# Fitting a nanobody to an IPExxxVDY family protein

This site mixes hydrophobic side chains and backbone hydrogen-bonding groups with charges of both signs. A binder has to cover the greasy parts without burying an unpaired charge or crowding like charges together. The target is an IPExxxVDY family protein from Bacteroidota, possibly a single domain of it, and the binder is a 114-residue nanobody. All structures and outcomes here are computed, not measured.

Target: MSREKKITRHTIGTGEPQPFFFLGVVSAEPDYRLSVMINRHLGTDLRKCNEDITVAGPAGTQQFSRFSPENRAFSLVSNRSGVNVLLRKLKNIDYLLVPGGVQGKKEAEELAASLRLIPEITAVFIFDSRHNCDQNLSLLAL

Starting nanobody: QVQLVETGGGLVQPGGSLRLSCTASGFTVIDYIMTWYRQAPGKQRELVAVIAPFSDDTNYTDSVRGRFTISRDNTKNMVYLQMNSLKPEDTAVYYCNVHKSDSWGQGTQVTVSS

Folding the sequences together gives this model.
């Protein structure tokens, strides 16, 4: 059962939905170790969610791990499942970090700056949903 | 054939500037995480800068932050490293690469000396 999504938009003139910002995280660490490192550096409580993100593919169902804190301020999502990639245009990005709720670029920048301080993270990039037309983007808002 | 050719190195005085260029063939640079690495004599190759696929977002190692700028020109399929306020400790061979590639070019020598 998918969550009902609410979009707040400006209604003067022709309004478009606000862009959805997310982070790409480059790290060689497996998901469980990366989650611990993020928790230690940011004071968060990321934990494995009961349900992976699932995508139907040509060779069957693909499952991508997800970790979230209790307050759901953001989610850590693996961009890889074996040889499969969740956001195909971003095939060299290891993890996706999705801020909870409707958040602007400034909040994404602050989270990115904090994550860049973690030694086991090679790089953190900010992506705008309008520039990444992957149909799987909607799965990140769950 | 994936190929990366670095140019633009040279001898420069402390405080000077250089712009390194990386010409890529066999792939499109906007699709990949592009990196600059450097290797000083007797030291391991170290990451200097990275640029995101499909955006202009960048990351730098602490020792060069504020002095170096990575960029790309998608129409020329090139990656650049603008190096300002150069210091003797920046002396190294500089390499351009795709993130996680084991295939290295010859690099370009940067020497910062009085």
């Amino acid at each position: 059962m998918s969550r009902e999504k609410k979009i707040t938009r400006h209604t003067i003139g022709t309004g478009e939905p606000q862009p959805f910002f997310f982070l790409g995280v480059v790290s060689a660490e497996p998901d469980y170790r990366l989650s611990v490192m993020i928790n230690r550096h940011l004071g968060t409580d990321l934990r494995k969610c009961n349900e992976d993100i699932t995508v139907a593919g040509p060779a069957g169902t693909q499952q991508f791990s997800r970790f979230s804190p209790e307050n759901r301020a953001f989610s850590l999502v693996s961009n890889r499942s074996g040889v499969n990639v969740l956001l195909r245009k971003l095939k060299n990005i290891d993890y996706l970090l999705v801020p909870g709720g409707v958040q602007g670029k400034k909040e994404a920048e602050e989270l990115a700056a904090s994550l860049r301080l973690i030694p086991e993270i090679t790089a953190v990039f900010i992506f705008d949903s309008r520039h990444n037309c992957d149909q799987n983007l909607s799965l990140l808002a769950l | 054939q994936v190929q990366l050719v670095e140019t633009g190195g040279g001898l420069v005085q402390p405080g000077g500037s250089l712009r390194l260029s990386c010409t890529a063939s066999g792939f499109t640079v906007i699709d990949y995480i592009m990196t600059w690495y450097r290797q000083a004599p007797g030291k391991q190759r170290e990451l200097v800068a990275v640029i995101a696929p499909f955006s202009d977002d960048t990351n730098y190692t602490d020792s060069v932050r504020g002095r170096f700028t990575i960029s790309r020109d998608n129409t020329k399929n090139m990656v650049y490293l603008q190096m300002n306020s150069l210091k003797p400790e920046d002396t190294a061979v500089y390499y351009c690469n795709v993130h996680k590639s084991d295939s290295w070019g010859q690099g370009t020598q940067v020497t910062v000396s009085s």

Numbering is sequential along each chain, with no antibody scheme. Each design edits the running best and is compared with it.

## Design 1: Y32→W

Y32→W in CDR1 ranks higher and becomes the running best. The tyrosine lies against target K91, while tryptophan touches both K91 and N92. The broader ring probably covers more of this target loop.

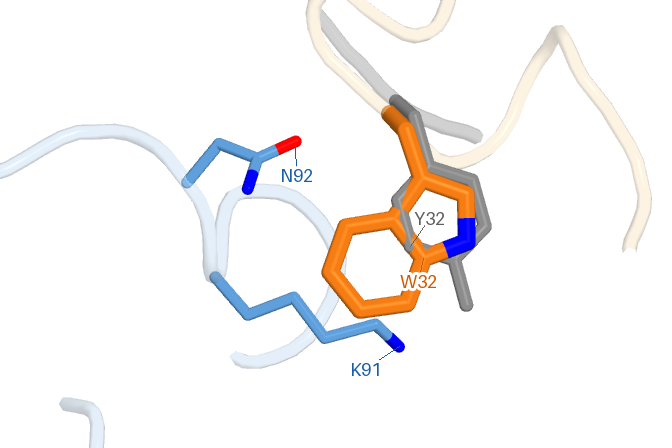
Y32→W beside K91 and N92, with the old side chain gray, the new one orange and target residues blue. Throughout, dashed lines are the polar contacts of just the one model drawn; the description keeps to bonds found in a majority of the models.

## Design 2: D31→S/A52→L

D31→S in CDR1 with A52→L in CDR2 is strongly disfavored by the calculation. Originally, D31 grazes target K89, K91 and N92, and A52 sits against target F125 and F127. The variant has no reliable placement. Leucine may crowd the rings, or the lost charge may matter, but the effects cannot be separated.

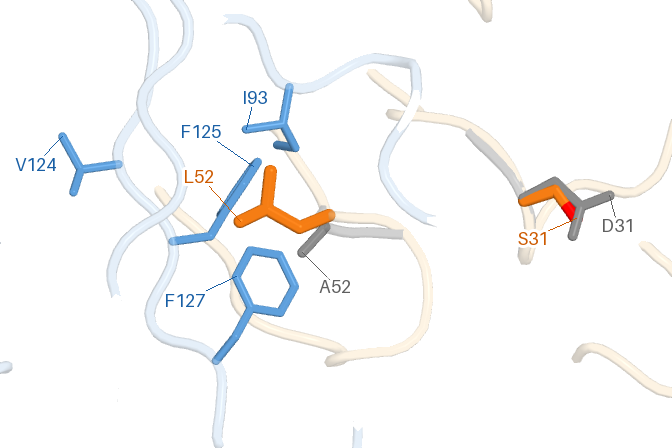
D31→S/A52→L laid onto the earlier pose, with target I93, V124, F125 and F127.

## Design 3: H99→K

H99→K in CDR3 ranks far lower. Both side chains contact target V26, but neighboring binder K100 loses its salt bridge to target D94 and its proximity to target R80. A second lysine, set against a hydrophobic residue, plausibly unsettles the loop.

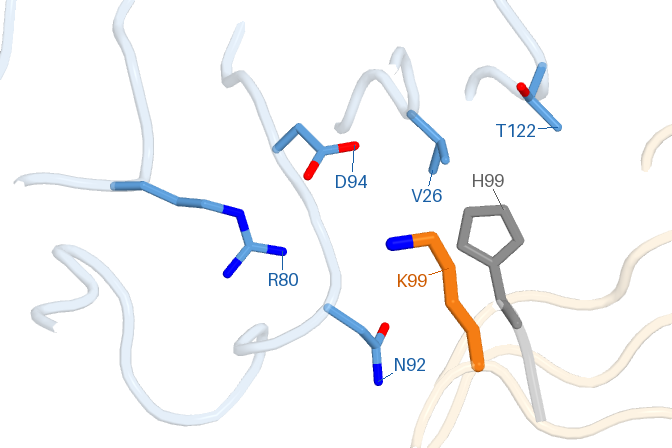
H99→K with target V26, R80, N92, D94 and T122.

## Design 4: W32→Y/A52→S

W32→Y/A52→S, spanning CDR1 and CDR2, underperforms badly in silico. The restored tyrosine gives up target K91 and only brushes N92. Serine keeps target F125 but loses F127, and binder I33 parts from target I93. Packing thins in both loops, so either edit could contribute.

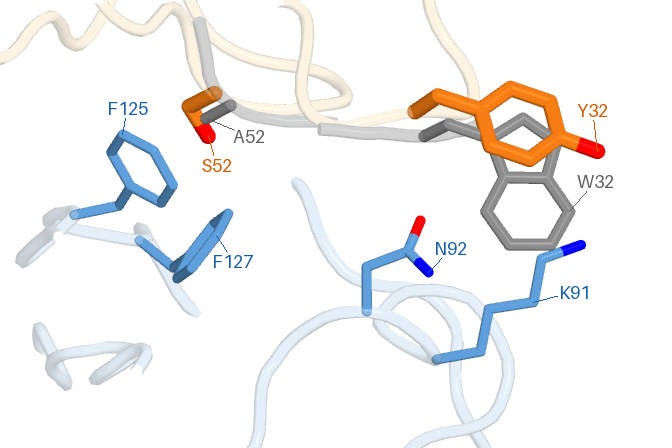
W32→Y/A52→S with target K91, N92, F125 and F127.

## Design 5: F54→V/N59→T

The CDR2 pair F54→V/N59→T is much inferior by the score. Valine hardly reaches target K89, where phenylalanine rested. Threonine retains asparagine's contact with target A123 and hydrogen bond to the V124 backbone, but neither packs against nor hydrogen-bonds to R116. Binder D57 also loses its salt bridge to R116. New contacts from binder H99 to target N92, including a backbone hydrogen bond, apparently cannot compensate.

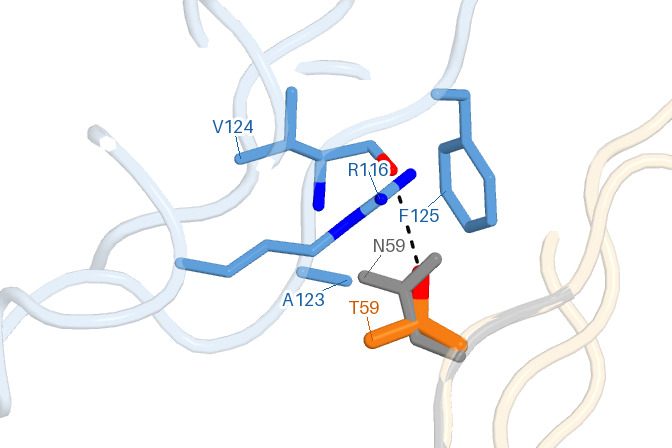
N59→T with target R116, A123, V124 and F125.

## Design 6: I51→F/D57→L

I51→F/D57→L, also in CDR2, ranks far lower, with no dependable model of the complex. I51 only skims target F125, whereas D57 pairs with target R116, lies against F125 and hydrogen-bonds to the I126 backbone. Leucine has no polar side-chain group, making it the likelier cause, though the bulkier F51 could also distort the loop.

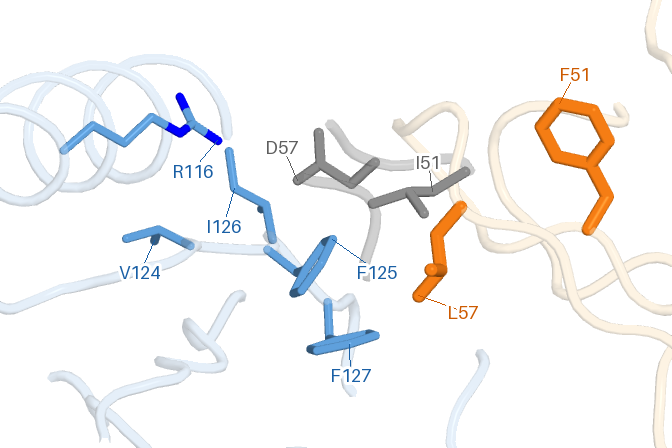
I51→F/D57→L with target R116, V124, F125, I126 and F127.

## Design 7: K100→R

K100→R in CDR3 is favored by the calculation and joins W32 in the running best. Arginine keeps the salt bridge to target D94, still close to the like-charged R80, and adds a hydrogen bond to the target S27 backbone. Its guanidinium offers hydrogen-bond donors over a wider span, which may suit this polar patch.

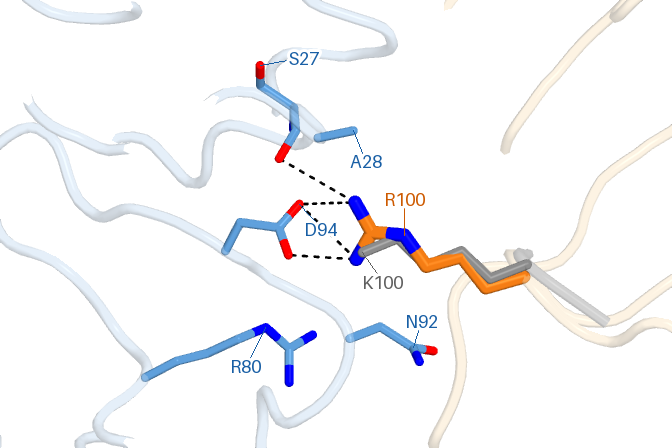
K100→R with target S27, A28, R80, N92 and D94.

## Design 8: R100→N

With R100→N, the design is far inferior by the score. Arginine's bonds to target D94 and S27 disappear, and asparagine finds no lasting contact. Polarity without reach or charge seems insufficient, even though it removes any repulsion from target R80.

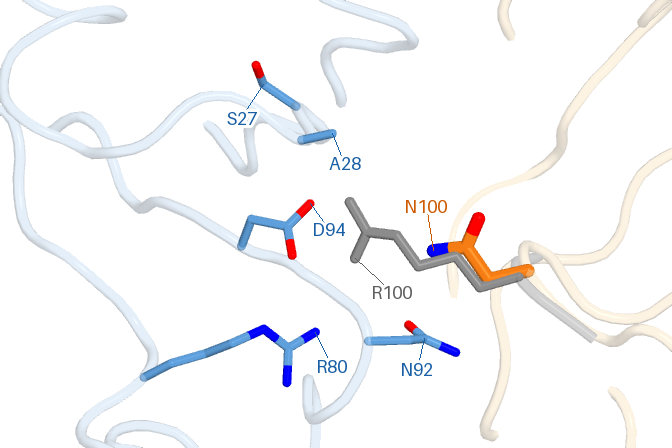
R100→N with target S27, A28, R80, N92 and D94.

## Design 9: R100→L

R100→L is heavily disfavored by the calculation, and the nanobody cannot be placed with confidence. Leucine's side chain can neither pair with target D94 nor donate to the S27 backbone, so it is probably a poor match for these polar groups.

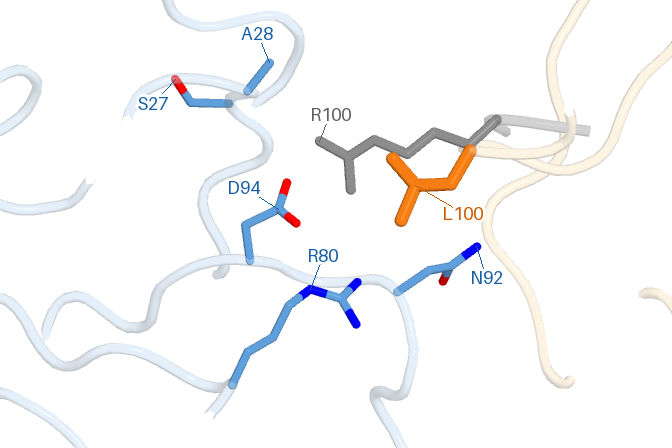
R100→L with target S27, A28, R80, N92 and D94.

## Design 10: S55→I/H99→F

S55→I in CDR2 with H99→F in CDR3 outperforms the running best in silico, and both edits carry forward. Serine only grazes target I126 and F127, while isoleucine settles against F127. Phenylalanine keeps histidine's contact with target V26 and adds T122. Both edits bring nonpolar surface to these strand residues, but neither is tested alone, so the gain belongs to the pair.

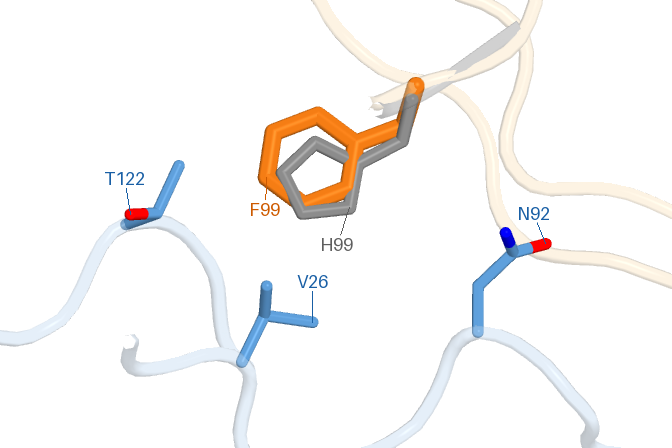
H99→F with target V26, N92 and T122.

## Design 11: T58→S

T58→S in CDR2 ranks about level and is not kept. Either residue makes only glancing contact with target F125, suggesting that threonine's methyl group contributes little.

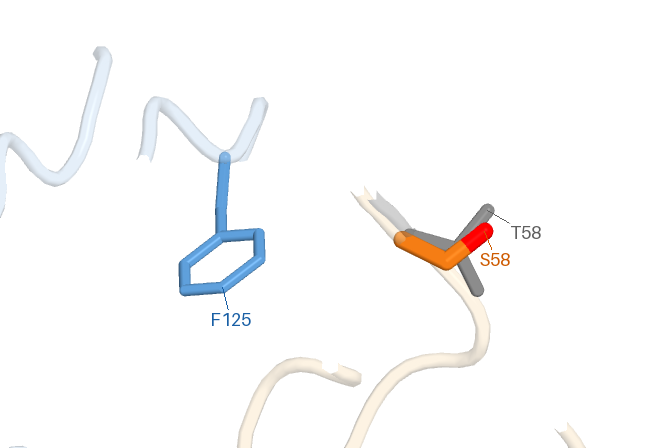
T58→S beside target F125.

## Design 12: D102→S

D102→S in CDR3 leaves the score essentially unchanged, and D102 stays. Neither side chain holds a steady contact with the target, which fits the indifference to losing this charge.

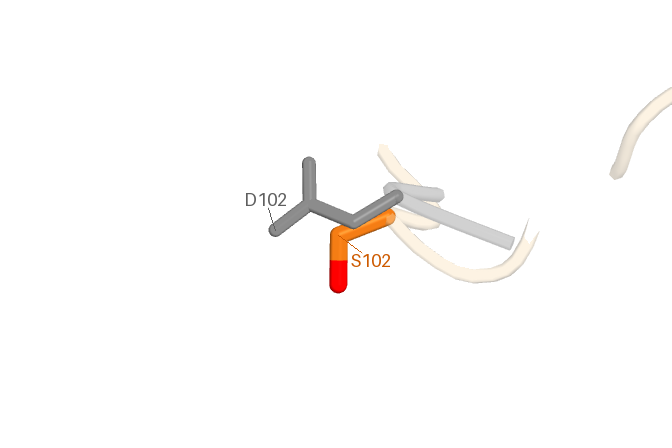
D102→S, with no target residue close enough to draw.

## Design 13: A52→S

On its own, A52→S in CDR2 ranks lower. In the current background, alanine and serine both contact target F125, so the contacts do not explain the drop. One possibility is that the hydroxyl sheds water against the ring without gaining a hydrogen bond.

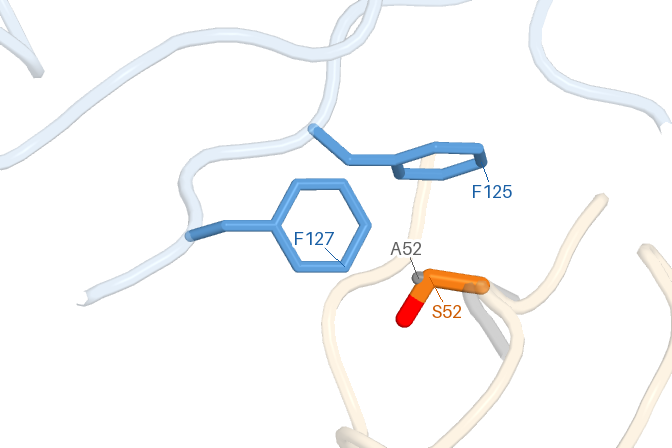
A52→S with target F125 and F127.

## Design 14: I33→K

I33→K in CDR1 underperforms severely in silico, leaving no trustworthy binding geometry. Isoleucine nestles against target N92, I93 and F125, with a backbone hydrogen bond to N92. Lysine would probably bury an unpaired charge in this largely hydrophobic cluster.

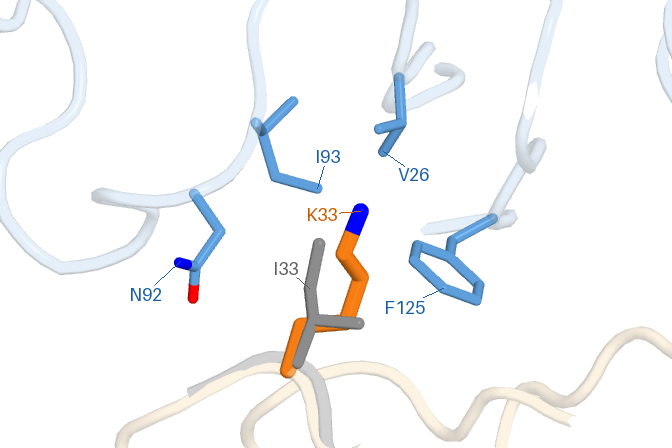
I33→K laid onto the earlier pose, with target V26, N92, I93 and F125.

## Design 15: D31→L

D31→L in CDR1 is much inferior by the score. Aspartate lightly touches target K89 and K91, and leucine just K89. So small a contact change hardly explains the loss. The negative charge may complement the lysines from a distance, or aspartate may help shape the loop.

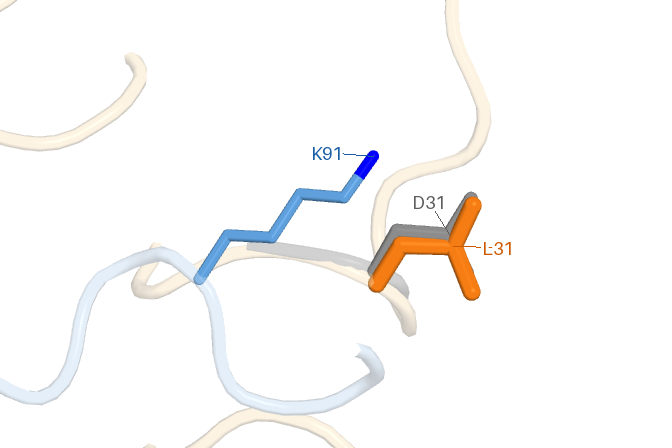
D31→L beside target K91.

## Design 16: R100→I

R100→I in CDR3 ranks far lower and yields no reliable pose. In this running best, arginine still pairs with target D94 near R80, although its S27 hydrogen bond is no longer seen. As with asparagine and leucine, losing the long cation that reaches D94 is the likely cost.

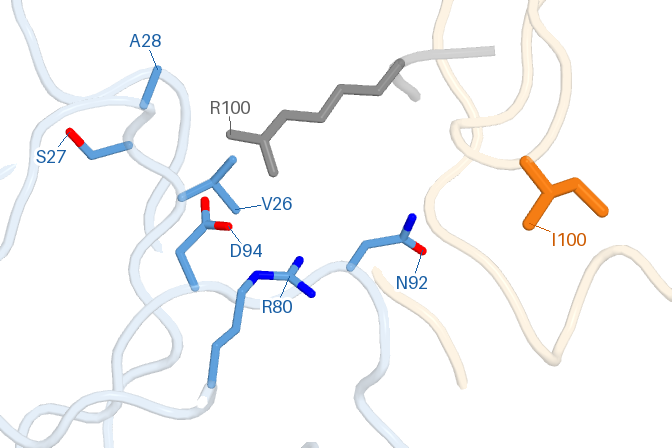
R100→I laid onto the earlier pose, with target V26, S27, A28, R80, N92 and D94.

## Design 17: D31→E

D31→E in CDR1 ranks about the same and is not adopted. The longer glutamate turns aspartate's light contact with the target lysines into a salt bridge with K91. Alongside the leucine result, this suggests that an acid is useful here, while a direct ion pair adds little.

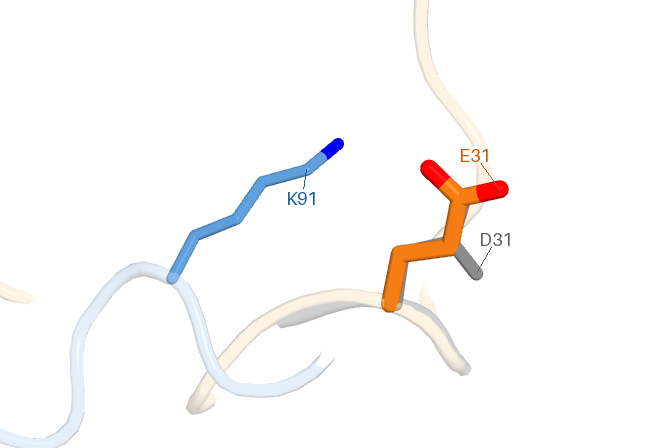
D31→E beside target K91.

## The best design and what the target wants

The best overall is design 10, carrying Y32→W/S55→I/H99→F/K100→R. It ranks far higher than the start, and its predicted interface is confident.

Final nanobody: QVQLVETGGGLVQPGGSLRLSCTASGFTVIDWIMTWYRQAPGKQRELVAVIAPFIDDTNYTDSVRGRFTISRDNTKNMVYLQMNSLKPEDTAVYYCNVFRSDSWGQGTQVTVSS

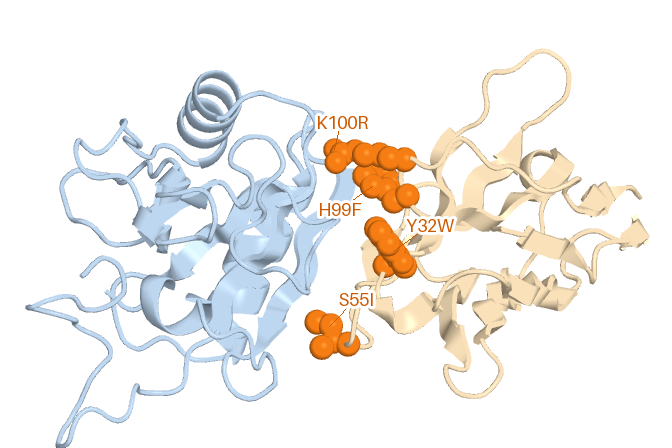
The final complex, with the target pale blue, the binder pale orange and side chains that differ from the start as orange spheres.

The predictions favor a nonpolar center. Binder I33, V50 and A52 gather on target F125, with I33 also reaching I93, and alanine is preferred to serine at 52. Binder P53 and I55 cover target F127, and F99 covers V26 and T122, although I55 and F99 are supported only as a pair. Along the target loop, binder W32 lies against K91 and N92, and F54 against K89 and L90.

Around that center, the predictions favor matched polar groups. Position 100 wants a long cation for target D94, preferably arginine. Binder D57 and N59 engage target R116 and the backbone of I126 and V124, and look worth keeping, though each is changed only alongside another edit. Position 31 accepts either acid, and serine is tolerated at 58 and 102.

The calculations argue against lysine at 33 or 99, leucine at 31, and shorter, uncharged side chains at 100.